Design review: mutations in a minibinder against a DUF1579 domain-containing protein

The target is the DUF1579 domain-containing protein from Sphingomonadales; the sequence shown may be one domain of it.

Target sequence: MNDPLDLNGVWYGRYDSRVEPQDNSFIALIEELGGALSGTISEPDGDGGIRRATISGRRTGQALYFVKQYSGLWTHAVQYSGRVDGEGLVVSGTWNLDWLTGGFEMQREKFSEEELEEDFEVEVVEPINLI

Starting binder, 88 residues: SSKTVYVFIDENGVFDSEEVDEKIQKLLKKYGKLYKEGKFTKEVAKKLGEELKDTVIKVLKEKGIPYKKITIKIQIKEFGVFIKIKIQ

All structures and binding effects described here are computed; none has been measured.

1. The starting binder is the first reference. Regarding the target, the N12R mutant is predicted to be about as good a binder as the reference. Binder residue 12 sits in the loop after the first strand. As asparagine it packs on the target's D23 and P44 and hydrogen-bonds to the target's S25. As arginine it gives up P44 and that hydrogen bond, but packs on the target's D23, N24 and S25, and its side chain hydrogen-bonds to the backbone of D23. It also lies close to the target's R14, a like charge. The new contacts probably offset the lost ones and the repulsion. The reference stays as it is.

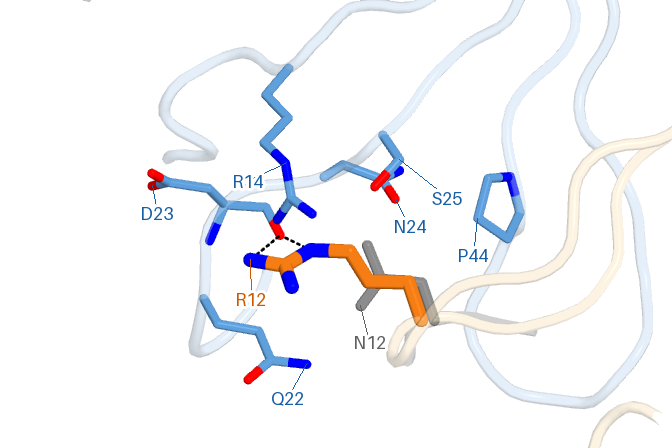
Close-up of N12R beside target residues R14, Q22, D23, N24, S25 and P44, with the old side chain gray, the new one orange and the target blue. Only one of the repeated predictions is pictured each time, with dashes for its possible hydrogen bonds; the discussion ignores those that don't recur across predictions.

2. Under the E50S mutation, interaction with the target is predicted to be nearly unaffected. Residue 50 is on the binder's second helix, where the glutamate only grazes the target's F120 and V122. The serine makes no lasting contact. The predicted pose moves: binder K53 gains packing on the target's F120 and loses V124, while binder K42 loses both its packing and its salt bridge with the target's E118. A side chain that contributes so little can probably be shortened at small cost. The reference is unchanged.

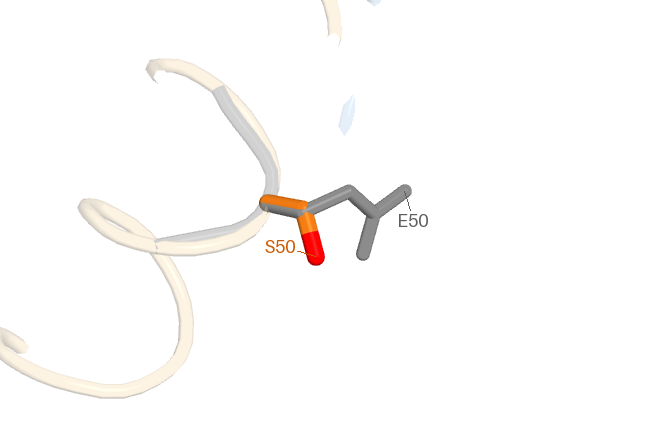
Close-up of E50S, with the old binder laid onto the new pose; no target residue is close enough to be drawn.

3. This mutant combines V14E and I74L. The model says the pair greatly weakens the interface with the target. In the reference, V14, on the binder's second strand, lightly touches the target's I50. I74, on the third strand, pairs backbone to backbone with the target's F120 and packs on its ring. The model does not settle on a reliable placement for the mutant, so its new contacts cannot be read. A charged glutamate near the greasy I50 may be part of the problem, but the two mutations are not separated. Neither is kept.

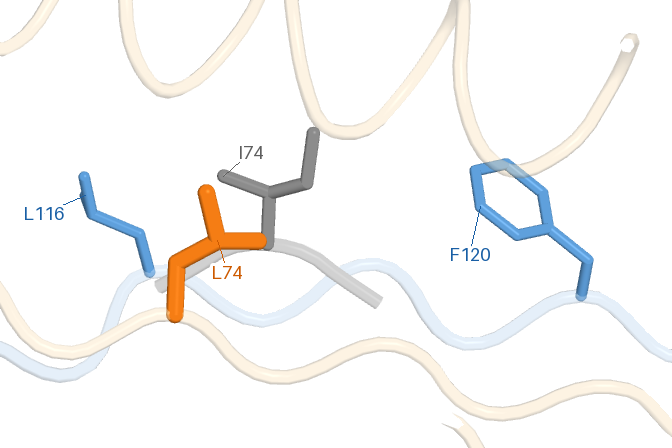
Close-up of I74L beside target residues L116 and F120.

4. The binder is changed by D16S and F82V. What follows for binding is a large predicted impairment. D16, on the second strand, makes backbone hydrogen bonds to the target's S42 and R52, and its acidic side chain forms a salt bridge with R52. F82, on the fourth strand, packs on the target's V10 and F111. Again the mutant has no trustworthy pose. Serine cannot supply the negative charge that faces R52, and valine is smaller than phenylalanine; either loss could matter, and this mutant cannot say which. The reference stands.

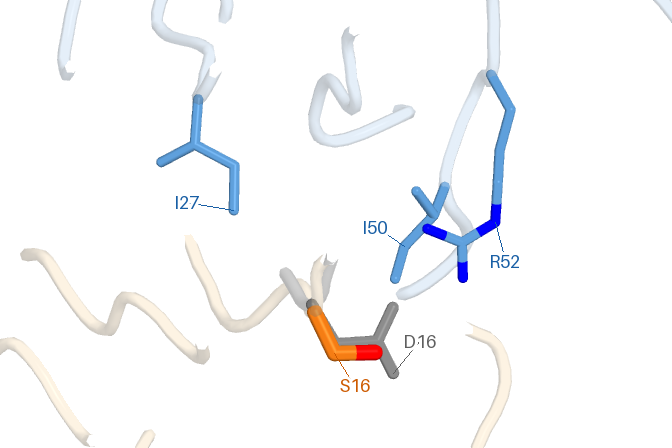
Close-up of D16S, with the variant laid onto the earlier design's pose, beside target residues I27, I50 and R52.

5. Y6I and N12S are made together. Against the target, this form is predicted to perform worse than the reference. Y6, on the first strand, packs on the target's V10 and L29; isoleucine keeps both and adds F111. At position 12, serine keeps only the packing on the target's P44, losing D23 and the hydrogen bond to S25. Elsewhere, two salt bridges disappear, from binder E11 to the target's R14 and from binder K42 to the target's E118, although binder I72 gains packing on the target's V122 and F82 on Y12. The short serine probably reaches too little of the target, but the tyrosine's ring is gone too, so the blame stays shared. Both mutations are dropped.

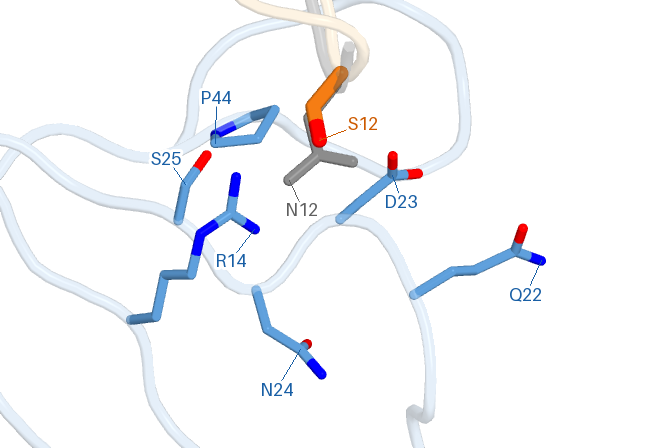
Close-up of N12S beside target residues R14, Q22, D23, N24, S25 and P44.

6. Regarding the target, the E11Y and E19L double mutant is predicted to be about as good a binder as the reference. E11 is in the loop after the first strand and forms a salt bridge with the target's R14. The tyrosine that replaces it finds no stable partner. Residue 19, also in a loop, only brushes the target's R52, both as glutamate and as leucine. The result suggests that the charge pair with R14 adds little overall. Neither mutation is carried forward.

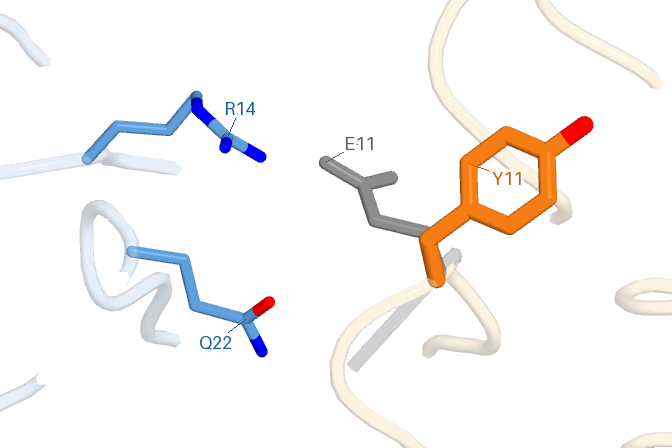
Close-up of E11Y beside target residues R14 and Q22.

7. Under the D16T mutation, made alone, interaction with the target is predicted to be strongly disfavoured. This is the same second-strand position changed to serine earlier. Threonine keeps the backbone hydrogen bond to the target's R52 but loses the one to S42 and the salt bridge with R52. Binder K42 also loses its salt bridge with the target's E118, and binder I74 its packing on F120. The likeliest reason is the missing negative charge opposite R52, which neither serine nor threonine can replace. D16 stays in the reference.

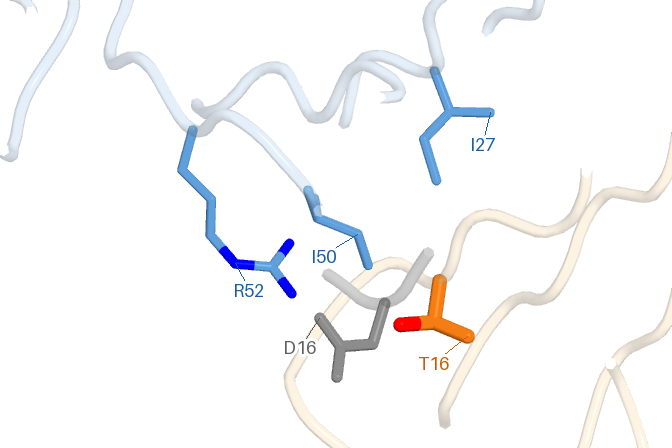
Close-up of D16T beside target residues I27, I50 and R52.

8. This mutant carries D10Q and E18D. The model says the two together greatly weaken the interface with the target. D10, in the loop after the first strand, hydrogen-bonds to the target's Y12 and S25; glutamine does little more than touch S25. Residue 18 makes only slight contact with the target's R52 before and after. The neighbouring loop loosens as well: binder E11 loses its salt bridge with the target's R14, and binder N12 loses its hydrogen bond to S25 and its packing on P44. Glutamine is longer than aspartate and uncharged, which may suit this spot poorly. The reference is unchanged.

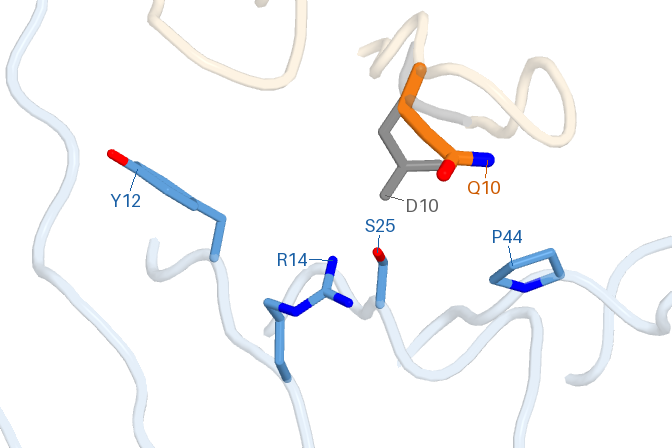
Close-up of D10Q beside target residues Y12, R14, S25 and P44.

9. The binder is changed by K69S and K77D. What follows for binding is a predicted impairment. Both positions are on the third strand. K69 packs on the target's E123 and V125 and forms a salt bridge with E123; serine holds no steady contact. K77 lies near the target's E109 and E115, whereas the aspartate only skims Q107 and V125. The pose shifts: binder K42 loses its packing and salt bridge with the target's E118, K53 trades V122 for D119, I72 gains F120 and I76 gains V124. Removing positive charge from a strand that faces acidic residues probably hurts, though the share of each mutation is unknown. Both lysines remain.

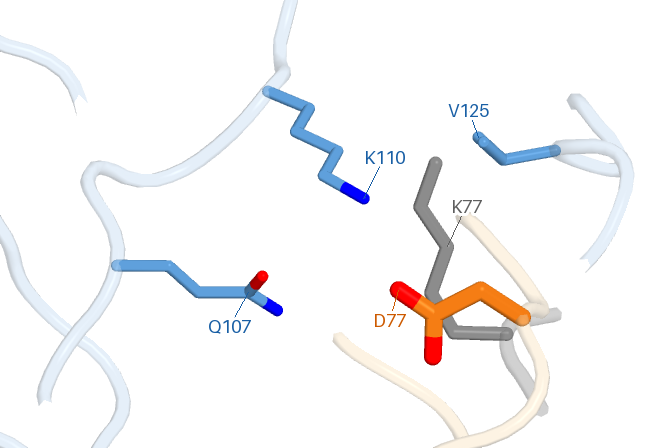
Close-up of K77D, with the old binder laid onto the new pose, beside target residues Q107, K110 and V125.

10. Against the target, the D10W form is predicted to perform far worse than the reference. Here the loop aspartate that hydrogen-bonds to the target's Y12 and S25 is replaced on its own. The model finds no dependable pose for the mutant, so the tryptophan's contacts are unknown. Tryptophan is bulky and lacks the acid's charge, and is probably a poor stand-in for a small polar group. D10 is retained.

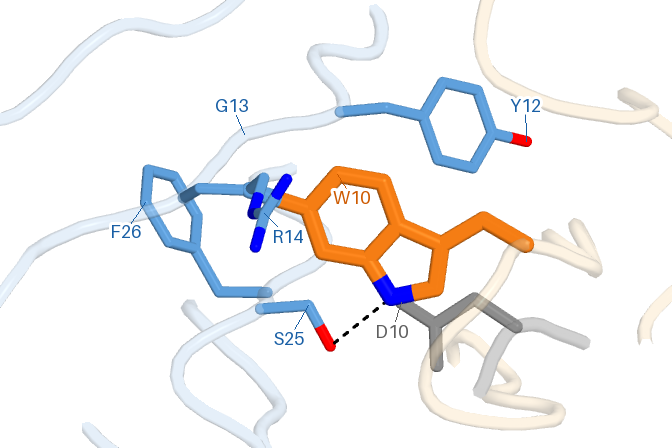
Close-up of D10W beside target residues Y12, G13, R14, S25 and F26.

11. Regarding the target, the G49A mutant is predicted to be a better binder than the reference. Residue 49 is on the second helix. Both glycine and alanine lie at the fringe of the target's F120 and V122, with only faint contact, and binder I74 even loses its packing on F120. The contacts therefore do not explain the gain. G49A is carried forward, and the binder containing it becomes the new reference.

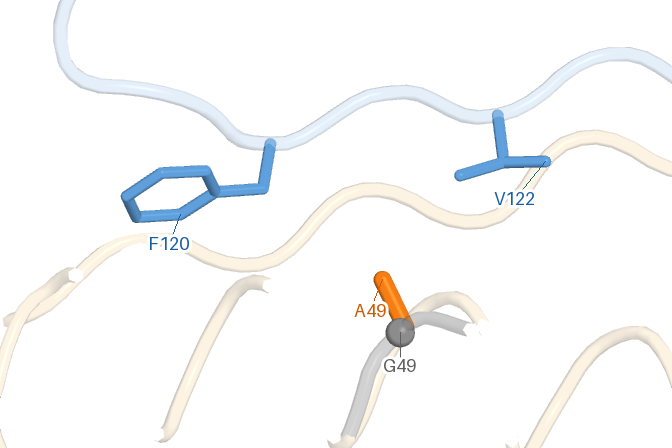
Close-up of G49A beside target residues F120 and V122.

12. Under the paired mutations Y6R and F15L, interaction with the target is predicted to be strongly disfavoured. On the first strand, Y6 packs on the target's V10 and L29; arginine packs on V10, Y12 and E109 and forms a salt bridge with E109. On the second strand, F15 packs on the target's Y12, F26, I27, P44 and I50; leucine loses Y12 but touches S42 and E43. Around them, binder F8 loses its packing on the target's Y12 and I27, and binder D10 its hydrogen bond to Y12. The new salt bridge evidently does not compensate. Losing two aromatic rings from a largely greasy patch is a plausible cause, but the mutations are not separated. The reference keeps Y6 and F15.

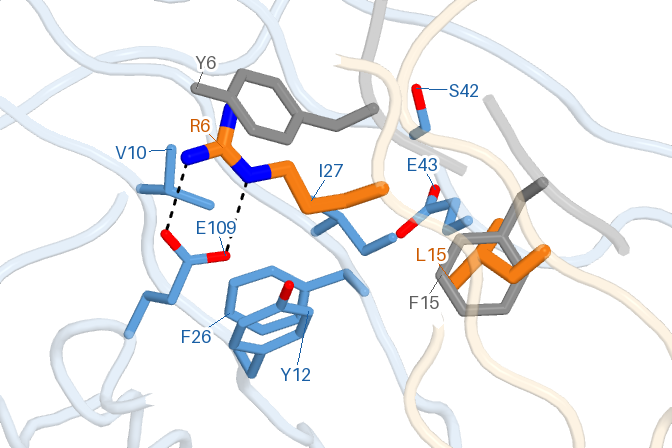
Close-up of F15L and Y6R beside target residues V10, Y12, F26, I27, S42, E43 and E109.

13. K29L and I70A are tested together. The model says they leave the interface with the target about intact. K29, on the first helix, uses its side chain to hydrogen-bond to the backbone of the target's G48; leucine only grazes that glycine. I70, on the third strand, pairs backbone to backbone with the target's V124, and alanine preserves this pairing. Binder N12 loses a hydrogen bond to the backbone of the target's Q22. Since the strand pairing survives, the size of side chain 70 may matter little. The mutations are not adopted.

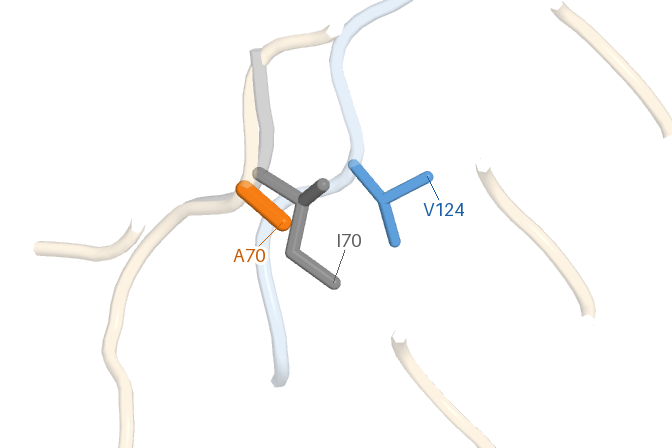
Close-up of I70A beside target residue V124.

14. The binder is changed by E11K and E18N. What follows for binding is almost no predicted net effect. In the first loop, E11 has a salt bridge with the target's R14; lysine merely touches Q22 and D23. Residue 18 remains at the edge of the target's R52 in either form. Binder N12 again loses its hydrogen bond to the backbone of Q22. As with tyrosine at position 11, losing the bridge to R14 appears affordable. The reference is unchanged.

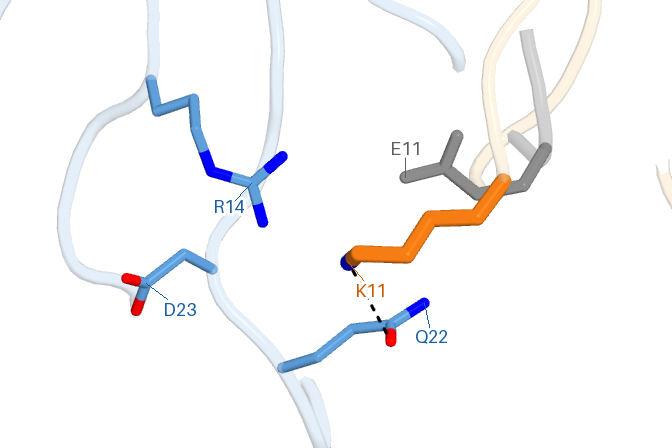
Close-up of E11K beside target residues R14, Q22 and D23.

15. I70L and K73E are both on the third strand. Against the target, the double mutant is predicted to perform worse than the reference. I70 loses its backbone pairing with the target's V124 when changed to leucine, which packs on F120 instead. K73 packs on the target's F111 and E121; glutamate keeps only F111. The pose shifts: binder K69 now packs on and forms a salt bridge with the target's E121, K53 moves from V124 to F120, K46 loses F120 and F15 loses Y12. An acid near the target's E121 probably meets repulsion, but the lost strand pairing may count as well. Neither mutation is kept.

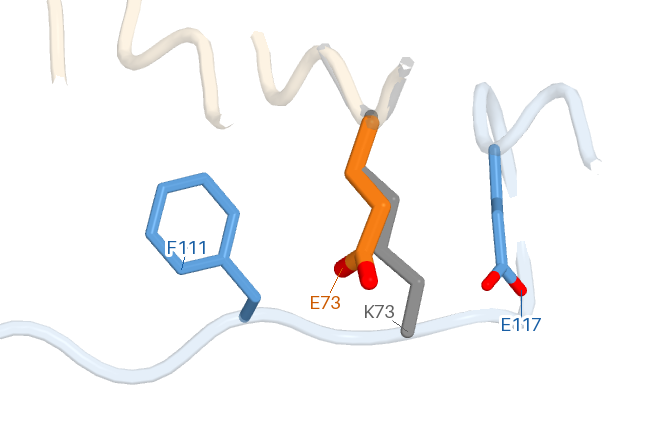
Close-up of K73E, with the old binder laid onto the new pose, beside target residues F111 and E117.

16. Regarding the target, the F8M and F79R double mutant is predicted to be a better binder than the reference. On the first strand, methionine packs on the target's Y12 and I27 just as phenylalanine does. In the loop before the fourth strand, F79 packs on the target's Y12 and Q107, whereas arginine packs on R14 despite the like charge. Nearby, binder Y6 gains the target's F111, F82 gains I27, and the side chain of Q75 hydrogen-bonds to the backbone of K110; F15 loses Y12. These added contacts may outweigh the repulsion, but neither mutation can be credited alone. Both are carried forward with G49A in the new reference.

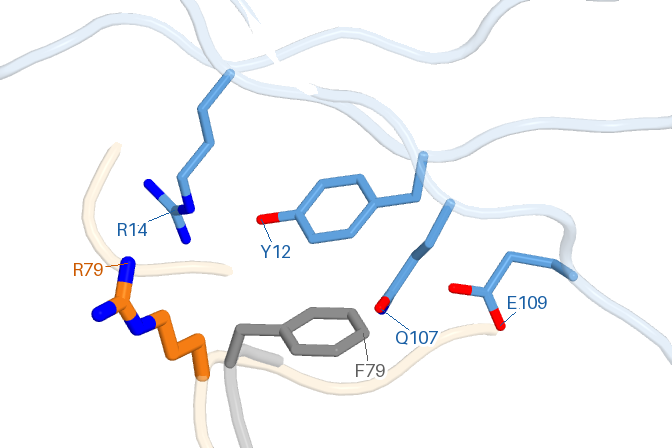
Close-up of F79R beside target residues Y12, R14, Q107 and E109.

17. Under P66K and I76M together, interaction with the target is predicted to be about unaffected. Residue 66 is in the loop before the third strand and has no steady target contact as either proline or lysine. I76, on the third strand, barely meets the target's E118; methionine packs on F120. That extra greasy contact brings no clear predicted benefit. The reference stays as it is.

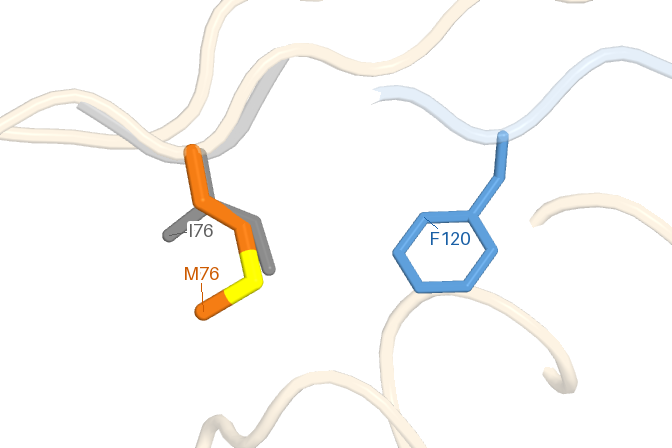
Close-up of I76M beside target residue F120.

The best design overall is therefore the starting binder with F8M, G49A and F79R. It is predicted to bind far better than the start, and its modelled interface is confident.

Final binder: SSKTVYVMIDENGVFDSEEVDEKIQKLLKKYGKLYKEGKFTKEVAKKLAEELKDTVIKVLKEKGIPYKKITIKIQIKERGVFIKIKIQ

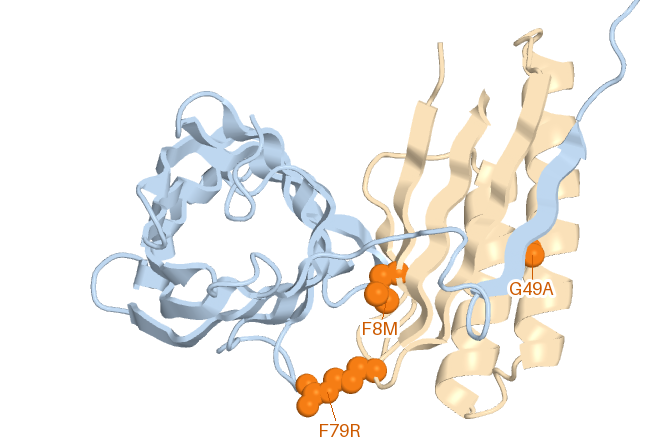
The whole final complex, target pale blue and binder pale orange, with the side chains that differ from the start as orange spheres.

What this target wants from a binder, as far as the predictions show, begins with two acids. They favor aspartate at position 10, beside the target's Y12 and S25, and at position 16, opposite R52. Each is supported by a mutation made alone, and every replacement tried there falls far behind. Avoid a bulky or uncharged group at 10, and keep the negative charge at 16.

The first two strands need greasy side chains over the target's V10, Y12, I27, L29 and I50. Tyrosine at 6 and phenylalanine at 15 look worth keeping, though both were changed only in company. Position 8 accepts methionine, at least alongside F79R. F82 belongs to the same patch, but its own weight is unsettled.

The third strand pairs by backbone with the target's strand around F120 to V124, and its lysines face an acidic surface. The predictions favor preserving that pairing and keeping lysine at 69, 73 and 77, while avoiding acids at 73 and 77; all of this rests on paired mutations.

Other positions are more forgiving. Position 12 tolerates arginine, while serine there appears only in a weaker pair. Position 50 tolerates serine, and position 11 can apparently lose its salt bridge. Alanine at 49 is favored for reasons the contacts do not reveal. Arginine at 79 is favored only together with methionine at 8, so testing those two separately would be informative.